Side-chain changes in a minibinder against an OsmC family peroxiredoxin

The target is an OsmC family peroxiredoxin from Acidianus.

Target sequence: MEFIINLYGNSENPVVEIHGKKSSINELYKEGPLYAFLLSIPHCIITMFEHLAKKEGIQVKVCKVRSTYYLDDSLLLLGKYAIKNIKIEIYGDCDKEELKELVEKFKQNCPIYLSLSDKIQLLPYVD

Starting binder sequence: RSEIELMMDIRELVLRMVDAGKSPRQTDAAGERLIARFARENGYTYDQYLSAKDEMMKLVKDLFVRARRKKRAAEANN

Predicted structure:
Amino acid sequence: MEFIINLYGNSENPVVEIHGKKSSINELYKEGPLYAFLLSIPHCIITMFEHLAKKEGIQVKVCKVRSTYYLDDSLLLLGKYAIKNIKIEIYGDCDKEELKELVEKFKQNCPIYLSLSDKIQLLPYVD
Amino acid sequence: RSEIELMMDIRELVLRMVDAGKSPRQTDAAGERLIARFARENGYTYDQYLSAKDEMMKLVKDLFVRARRKKRAAEANN
């Protein structure tokens, strides 16, 4: 089972999109701790990317972060939410080599990525 | 209601349908009605409904196969 969350905009108040339905991130954080956990991953990624880009003098516009959560269907049948792996796709308007540099710095510095790196695949894309 | 809660509702539906000996076709129809009700209650547009249905029906079908396989394996061992 794939569960997809798209984040658009900047880190301050990103727009969340699930199956084309848009909501504010704050509305979804109020839904409960599971949504808060799932949203925190791409939200932290946008935040860290903006921070690192500013620090490095790199002009980047993150257009979208697509988070795909792969759930274990056998455990879901047993009533358990278990994430096998997470794919993070970052769509940014910047130089390709600069985006690769930001991704490597992100991997070295993000607490969520450092804690869950065995489950997270991070893929940068440039327009 | 959230799509995460919908996934658990689908699980419960599929388990009930398998336990009652319902067919894949009957289970699919029940799943589609459940998803349509969820979409209506949460103000989905038609395109948003179709997107959610496409993904959630994959889950209905996969859980049905897994649950029926598990039930048949349990019956063969006992």
């Amino acid at each position: 089972m794939e569960f997809i969350i798209n984040l658009y905009g900047n880190s301050e108040n990103p727009v969340v999109e699930i199956h084309g339905k848009k909501s504010s991130i704050n509305e979804l954080y109020k839904e409960g701790p599971l949504y808060a956990f799932l949203l925190s991953i791409p939200h932290c990624i946008i935040t860290m990317f903006e921070h690192l880009a500013k620090k490095e003098g790199i002009q980047v516009k993150v257009c979208k972060v697509r988070s795909t959560y792969y759930l274990d269907d056998s455990l879901l049948l047993l009533g358990k939410y278990a994430i096998k792996n997470i794919k993070i796709e970052i769509y940014g308007d910047c130089d390709k080599e600069e985006l690769k540099e930001l991704v490597e710095k992100f991997k070295q510095n993000c607490p969520i990525y450092l804690s869950l790196s065995d489950k997270i695949q991070l893929l940068p894309y440039v327009d | 209601r959230s799509e995460i809660e919908l996934m658990m509702d689908i699980r419960e539906l599929v388990l009930r349908m398998v336990d009652a000996g319902k067919s894949p076709r009957q289970t699919d129809a029940a799943g589609e009605r459940l998803i349509a009700r969820f979409a209506r209650e949460n103000g989905y547009t038609y395109d948003q409904y179709l997107s959610a249905k496409d993904e959630m029906m994959k889950l209905v079908k996969d859980l049905f196969v897994r649950a029926r396989r598990k039930k048949r394996a349990a019956e063969a061992n006992n």

Every structure and every shift in binding described here comes from computation, and none has been measured.

1. What happens if we change the binder's leucine 15 to arginine, in helix 1? Prediction: computed binding goes down. Leu15 rests against the target's Leu77, one hydrocarbon side chain on another, whereas the arginine variant cannot be placed reliably on the target. A charged group is probably a poor partner for leucine. The starting design remains the incumbent, meaning the best design so far.

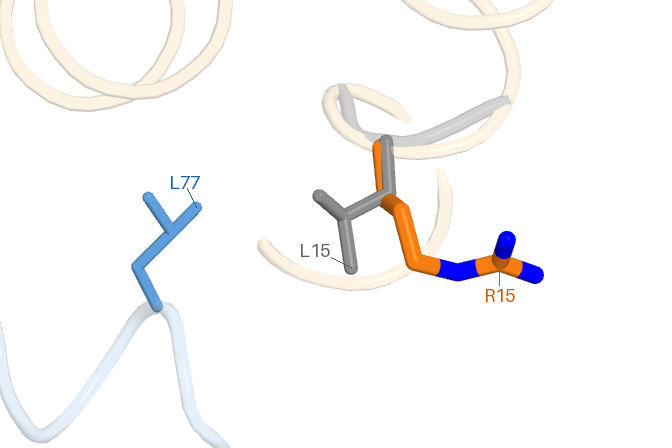
Leucine 15 to arginine, overlaid on the incumbent's pose, with the old side chain gray, the new one orange and the target's Leu77 blue. In every panel, a dashed line is a polar contact in that particular model; some don't hold up in repeat predictions, and the text doesn't count them.

2. How about changing isoleucine 4 to glutamate, early in the binder's first helix? Prediction: this is expected to destabilize the complex. Ile4 lies against the target's Leu34, Tyr35 and Tyr81, with a backbone hydrogen bond to Tyr81. Glutamate yields no dependable bound structure, plausibly because its carboxylate would have to shed water among these largely nonpolar neighbors.

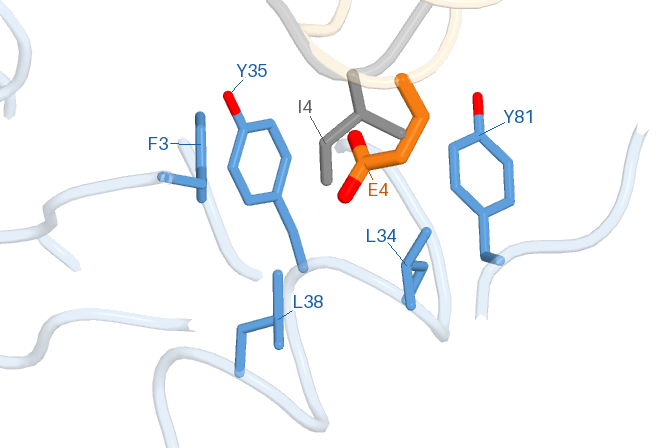
Isoleucine 4 to glutamate, overlaid on the incumbent's pose, with target residues Phe3, Leu34, Tyr35, Leu38 and Tyr81.

3. In the binder's helix 3, what follows from changing leucine 59 to aspartate? Prediction: modelled binding drops. Leu59 contacts the target's Met1 and Leu76, both hydrophobic. The variant's position on the target is uncertain, but a short, charged side chain seems ill suited to covering them.

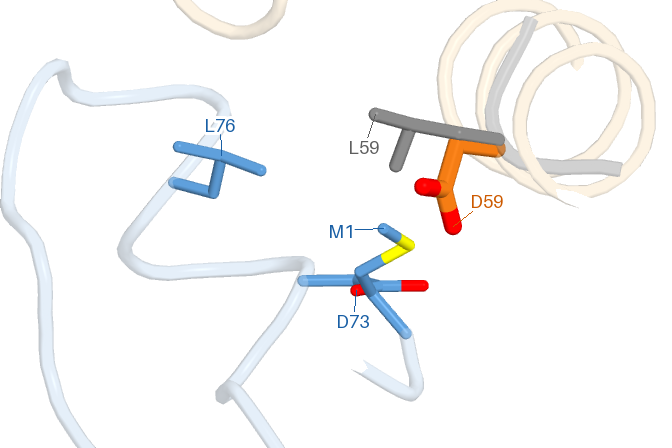
Leucine 59 to aspartate, overlaid on the incumbent's pose, with target residues Met1, Asp73 and Leu76.

4. Suppose we change the binder's isoleucine 4 to arginine: what does a positive charge do here? Prediction: it destabilizes the modelled complex. No clear binding arrangement replaces the one in which isoleucine meets the target's Leu34, Tyr35 and Tyr81. With both glutamate and arginine losing, the likely difficulty is charge of either sign in a hydrophobic site.

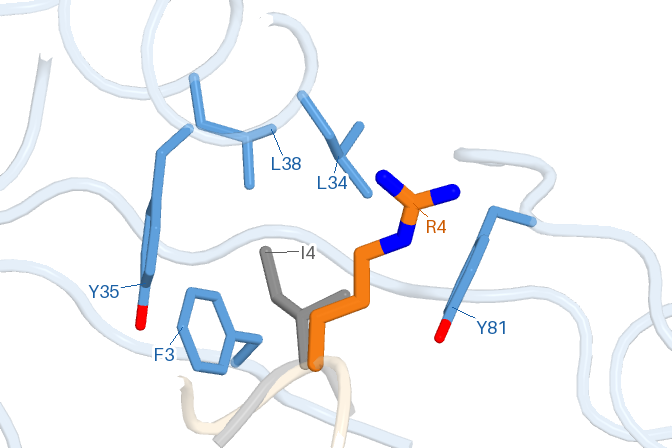
Isoleucine 4 to arginine, overlaid on the incumbent's pose, with target residues Phe3, Leu34, Tyr35, Leu38 and Tyr81.

5. What would you expect from leucine 15 to phenylalanine in the binder? Prediction: computed binding falls. Phenylalanine is hydrophobic like the leucine that touches the target's Leu77, yet it gives no trustworthy placement. Shape may therefore matter too, with a flat, rigid ring unable to stand in for a branched chain.

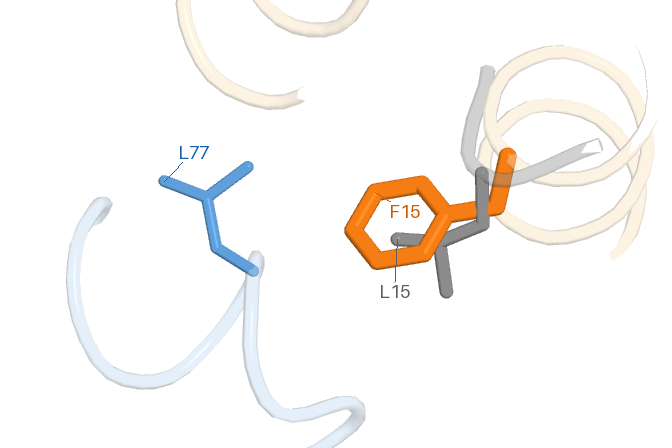
Leucine 15 to phenylalanine, beside the target's Leu77.

6. And alanine 67 to phenylalanine, in the binder's third helix? Prediction: the change is expected to destabilize the complex. Ala67 also touches the target's Leu77, with only a methyl group for a side chain. There may be no room for a ring, although the variant's bound structure is too uncertain to show a clash.

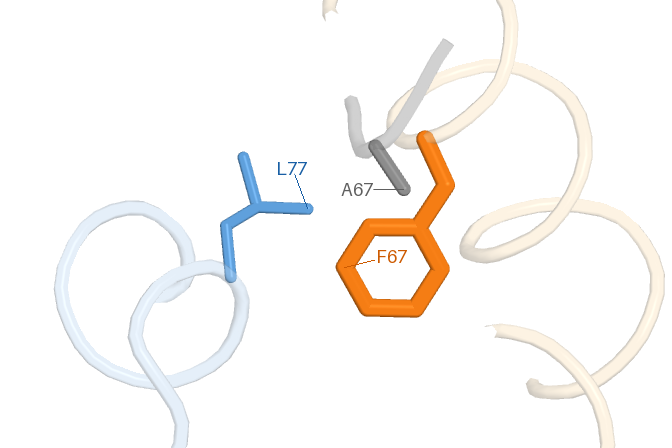
Alanine 67 to phenylalanine, beside the target's Leu77.

7. What comes of changing the binder's isoleucine 4 to leucine? Prediction: computed binding goes up. Leu4 keeps the contacts with the target's Leu34, Tyr35 and Tyr81, including the backbone hydrogen bond, and also reaches its Phe3 and Leu38. Leucine has the same atoms as isoleucine but branches one carbon farther from the backbone, which may let it settle deeper into the hydrophobic patch. This variant becomes the incumbent.

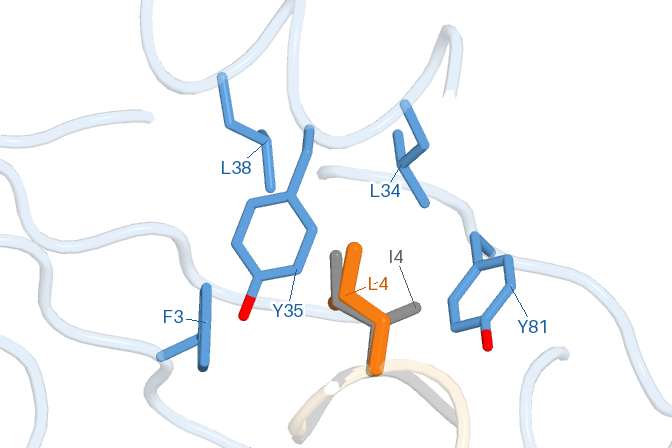
Isoleucine 4 to leucine, among target residues Phe3, Leu34, Tyr35, Leu38 and Tyr81.

8. How does the binder respond to leucine 15 to glutamine? Prediction: computed binding falls sharply. The incumbent holds Leu15 against the target's Leu77, while the variant has no well-defined bound position. Glutamine is uncharged and fairly close to leucine in size, so its polar amide is the likely liability.

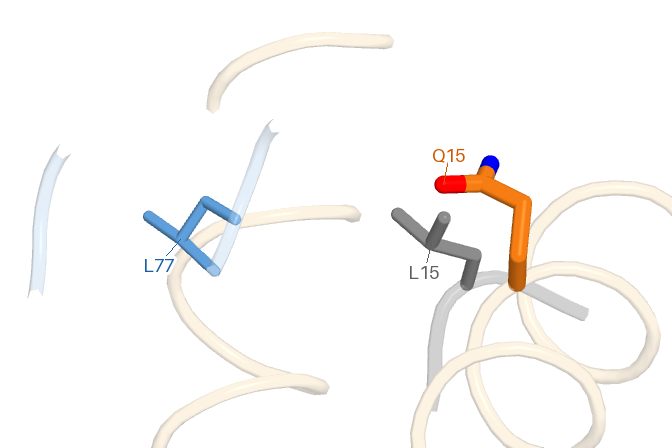
Leucine 15 to glutamine, beside the target's Leu77.

9. What about leucine 59 to tryptophan, in the binder's helix 3? Prediction: the modelled complex is strongly destabilized. Leucine fits against the target's Met1 and Leu76, and no convincing fit emerges for tryptophan. Together with the aspartate result, this suggests that the site needs a side chain that is both nonpolar and moderate in size.

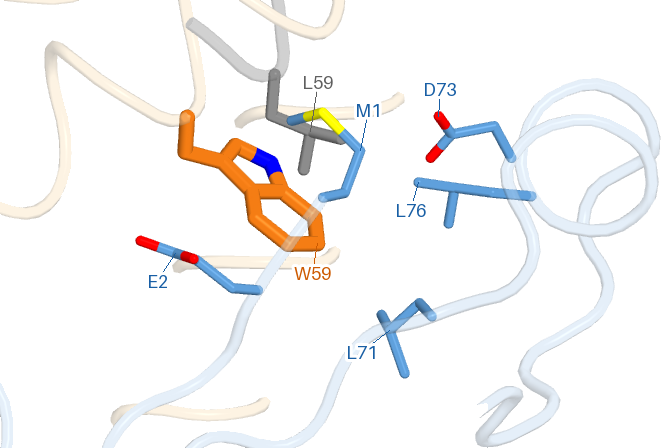
Leucine 59 to tryptophan, with target residues Met1, Glu2, Leu71, Asp73 and Leu76.

10. Where does changing the binder's alanine 67 to tryptophan take us? Prediction: computed binding goes down. A double ring replaces the methyl group next to the target's Leu77, and the way the chains meet becomes unclear. As with phenylalanine, crowding is a reasonable guess.

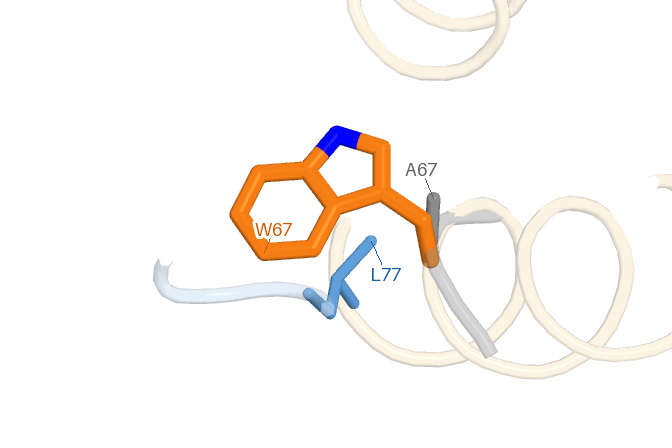
Alanine 67 to tryptophan, overlaid on the incumbent's pose, with the target's Leu77.

11. What is the effect of glutamate 55 to threonine, in the binder's third helix? Prediction: it is expected to stabilize the complex. Both side chains lie against the target's His19, so the local contact does not explain the gain. Elsewhere, the binder's Glu3 gives up its packing and hydrogen bond with His19, moves against the target's Phe3 and Ile18, and hydrogen-bonds to its Tyr35. That rearrangement may contribute. Thr55 joins Leu4 in the incumbent.

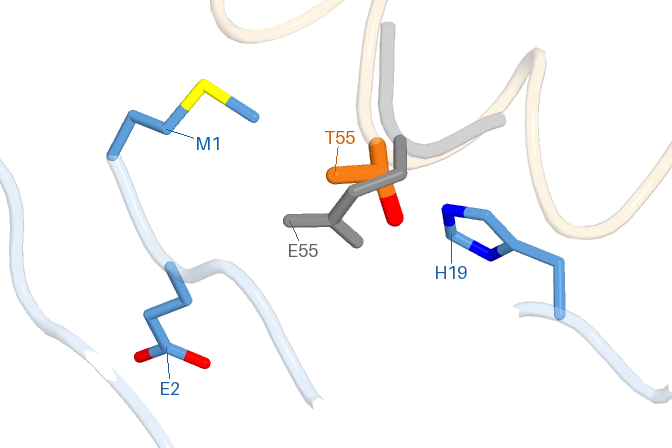
Glutamate 55 to threonine, with target residues Met1, Glu2 and His19.

12. One turn earlier in that helix, what does alanine 52 to leucine do? Prediction: computed binding stays about the same. Either residue touches the target's His19. The binder's Ser51 gains a backbone hydrogen bond with that histidine, while its Glu3 loses the contact with target Ile18 and the hydrogen bond to target Tyr35. These shifts may cancel, and the incumbent keeps Ala52.

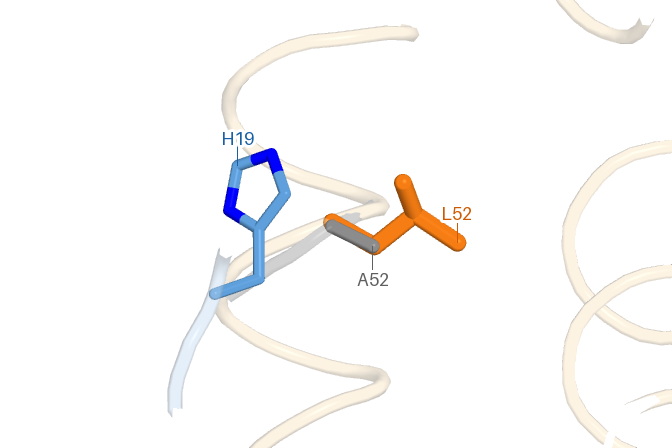
Alanine 52 to leucine, beside the target's His19.

13. What if we change serine 2 to tryptophan, in the binder's opening loop? Prediction: modelled binding goes down steeply. Serine touches the target's Tyr35, and tryptophan adds its Leu28 and Glu31. However, the binder's Glu3 trades its hydrogen bond to target Tyr35 for a return to target His19, and the binder's Thr55 slips from that histidine to target Met1. The bulky ring may disturb its surroundings at a cost greater than the added contacts repay.

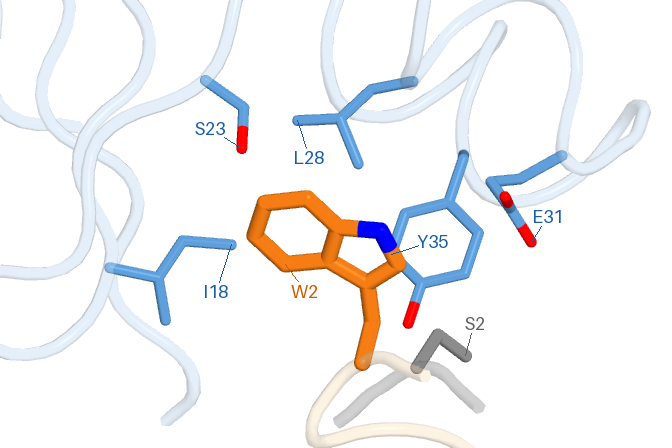
Serine 2 to tryptophan, with target residues Ile18, Ser23, Leu28, Glu31 and Tyr35.

14. How does aspartate 62 to serine fare, in the binder's helix 3? Prediction: the change stabilizes the modelled complex. Asp62 sits against the target's Asp73, bringing negative charges close together. Serine removes the binder's charge there and forms a hydrogen bond to the same aspartate, so a repulsion probably gives way to an attraction. Ser62 is carried forward.

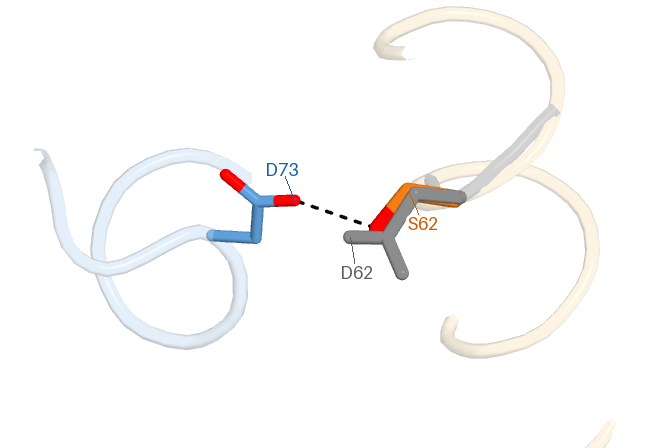
Aspartate 62 to serine, beside the target's Asp73.

15. What do you make of alanine 67 to leucine in the binder? Prediction: there is a large fall in computed binding. Alanine tucks against the target's Leu77, but the leucine variant cannot be positioned with any certainty. Since leucine loses along with phenylalanine and tryptophan, added bulk seems a better explanation than aromatic character.

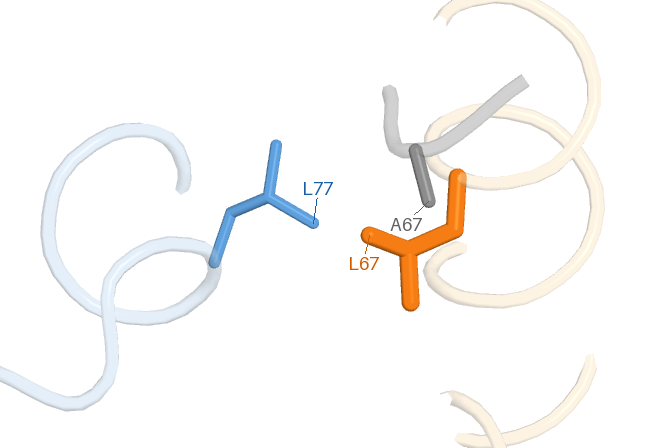
Alanine 67 to leucine, beside the target's Leu77.

16. Back in the binder's opening loop, what results from serine 2 to asparagine? Prediction: computed binding rises. Asn2 stays against the target's Tyr35 and adds a hydrogen bond to its Glu31. The binder's Leu4 also regains a contact with target Leu38 that has lapsed since step 7. An amide can donate a hydrogen bond to a carboxylate, and here it apparently does so without the disturbance that tryptophan brings. The incumbent takes on Asn2.

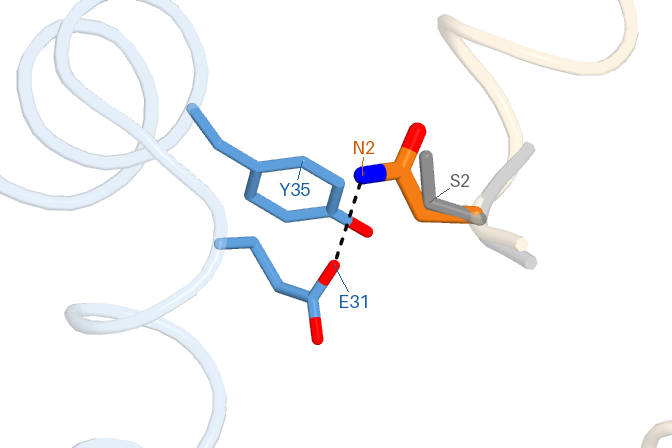
Serine 2 to asparagine, with target residues Glu31 and Tyr35.

17. With Asn2 and Ser62 now in the binder, how does alanine 52 to leucine turn out? Prediction: the stability of the modelled complex is essentially unchanged. Leucine again meets the target's His19, as alanine does, and binder Ser51 again gains its backbone hydrogen bond there. Meanwhile, binder Glu3 loses target Ile18 and its bond to target Tyr35, and binder Leu4 loses target Leu38. The larger side chain seems to offer no net benefit, so Ala52 stays.

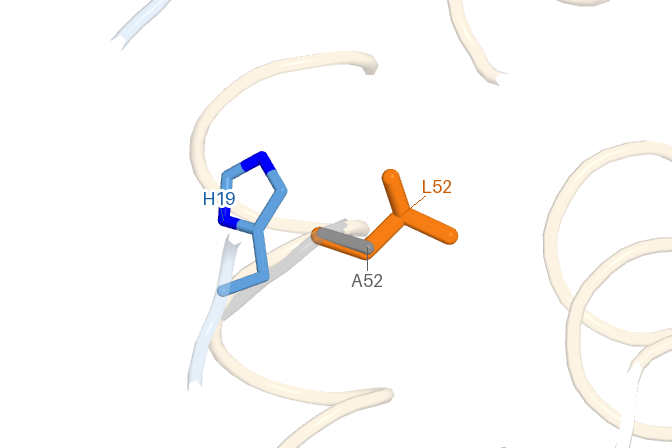
Alanine 52 to leucine, shown with the target's His19.

18. What happens on changing arginine 11 to asparagine, in the binder's first helix? Prediction: this is expected to destabilize the complex severely. Arg11 lies along the target's Leu77 and Gly79 and hydrogen-bonds to the backbone of Leu77. No reliable complex emerges with asparagine, which can also donate hydrogen bonds but is probably too short to reach that backbone or supply the same packing.

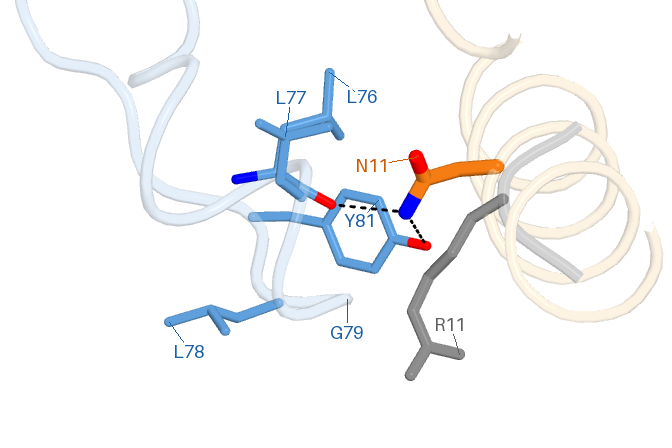
Arginine 11 to asparagine, with target residues Leu76, Leu77, Leu78, Gly79 and Tyr81.

19. And if the binder's change is leucine 4 to tyrosine? Prediction: computed binding declines. Tyr4 still touches the target's Leu34 and Tyr81, but loses its Tyr35 and Leu38 and the backbone hydrogen bond to Tyr81. Binder Met8 also leaves Tyr81, and binder Ser51 loses its hydrogen bond to target His19. A new backbone hydrogen bond between binder Glu3 and target Tyr35, and a contact from binder Tyr44 to His19, apparently do not compensate. The ring may be too large for leucine's place, and Leu4 is retained.

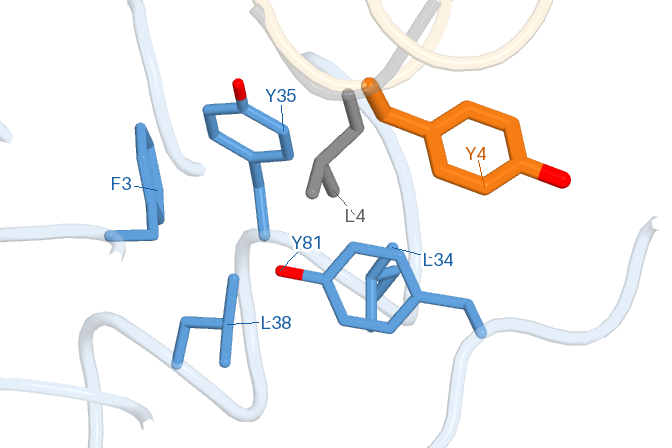
Leucine 4 to tyrosine, among target residues Phe3, Leu34, Tyr35, Leu38 and Tyr81.

The best design overall combines serine 2 to asparagine, isoleucine 4 to leucine, glutamate 55 to threonine and aspartate 62 to serine. It is predicted to form a far more stable complex than the starting design, with a confidently modelled interface.

Final binder sequence: RNELELMMDIRELVLRMVDAGKSPRQTDAAGERLIARFARENGYTYDQYLSAKDTMMKLVKSLFVRARRKKRAAEANN

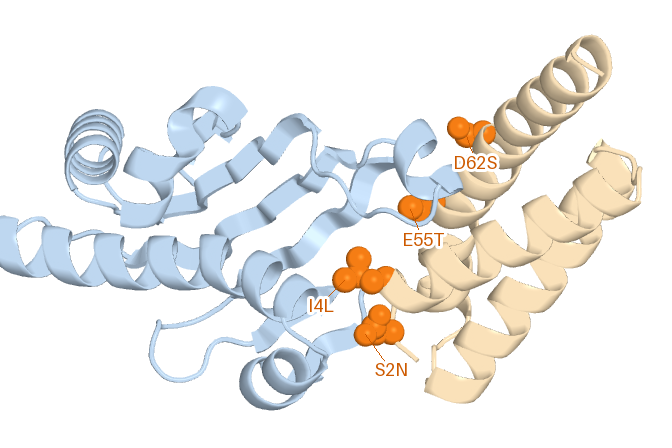
The whole final complex, with the target pale blue, the binder pale orange and the side chains that differ from the start as orange spheres.

What, then, does this target want from a binder? The predictions favor nonpolar side chains of well-matched size on its hydrophobic surfaces. Binder Leu4 suits the patch formed by the target's Leu34, Tyr35, Leu38 and Tyr81, and binder Leu59 suits its Met1 and Leu76. Around the target's Leu77, the preferred binder residues are a branched leucine at 15, a small alanine at 67 and an arginine at 11, long enough to reach the target backbone.

Opposite the target's acidic Glu31 and Asp73, the predictions favor compact, neutral hydrogen-bond donors, namely the binder's Asn2 and Ser62. Near the target's His19, threonine is preferred to glutamate at binder position 55, possibly for indirect reasons, while position 52 accepts alanine or leucine.

On the binder, the predictions argue against charge at 4, 15 or 59, a polar amide at 15, an acid at 62, a shorter side chain at 11 and extra bulk at 67. They also disfavor every aromatic replacement tried, at 2, 4, 15, 59 and 67, even where the ring touches more of the target.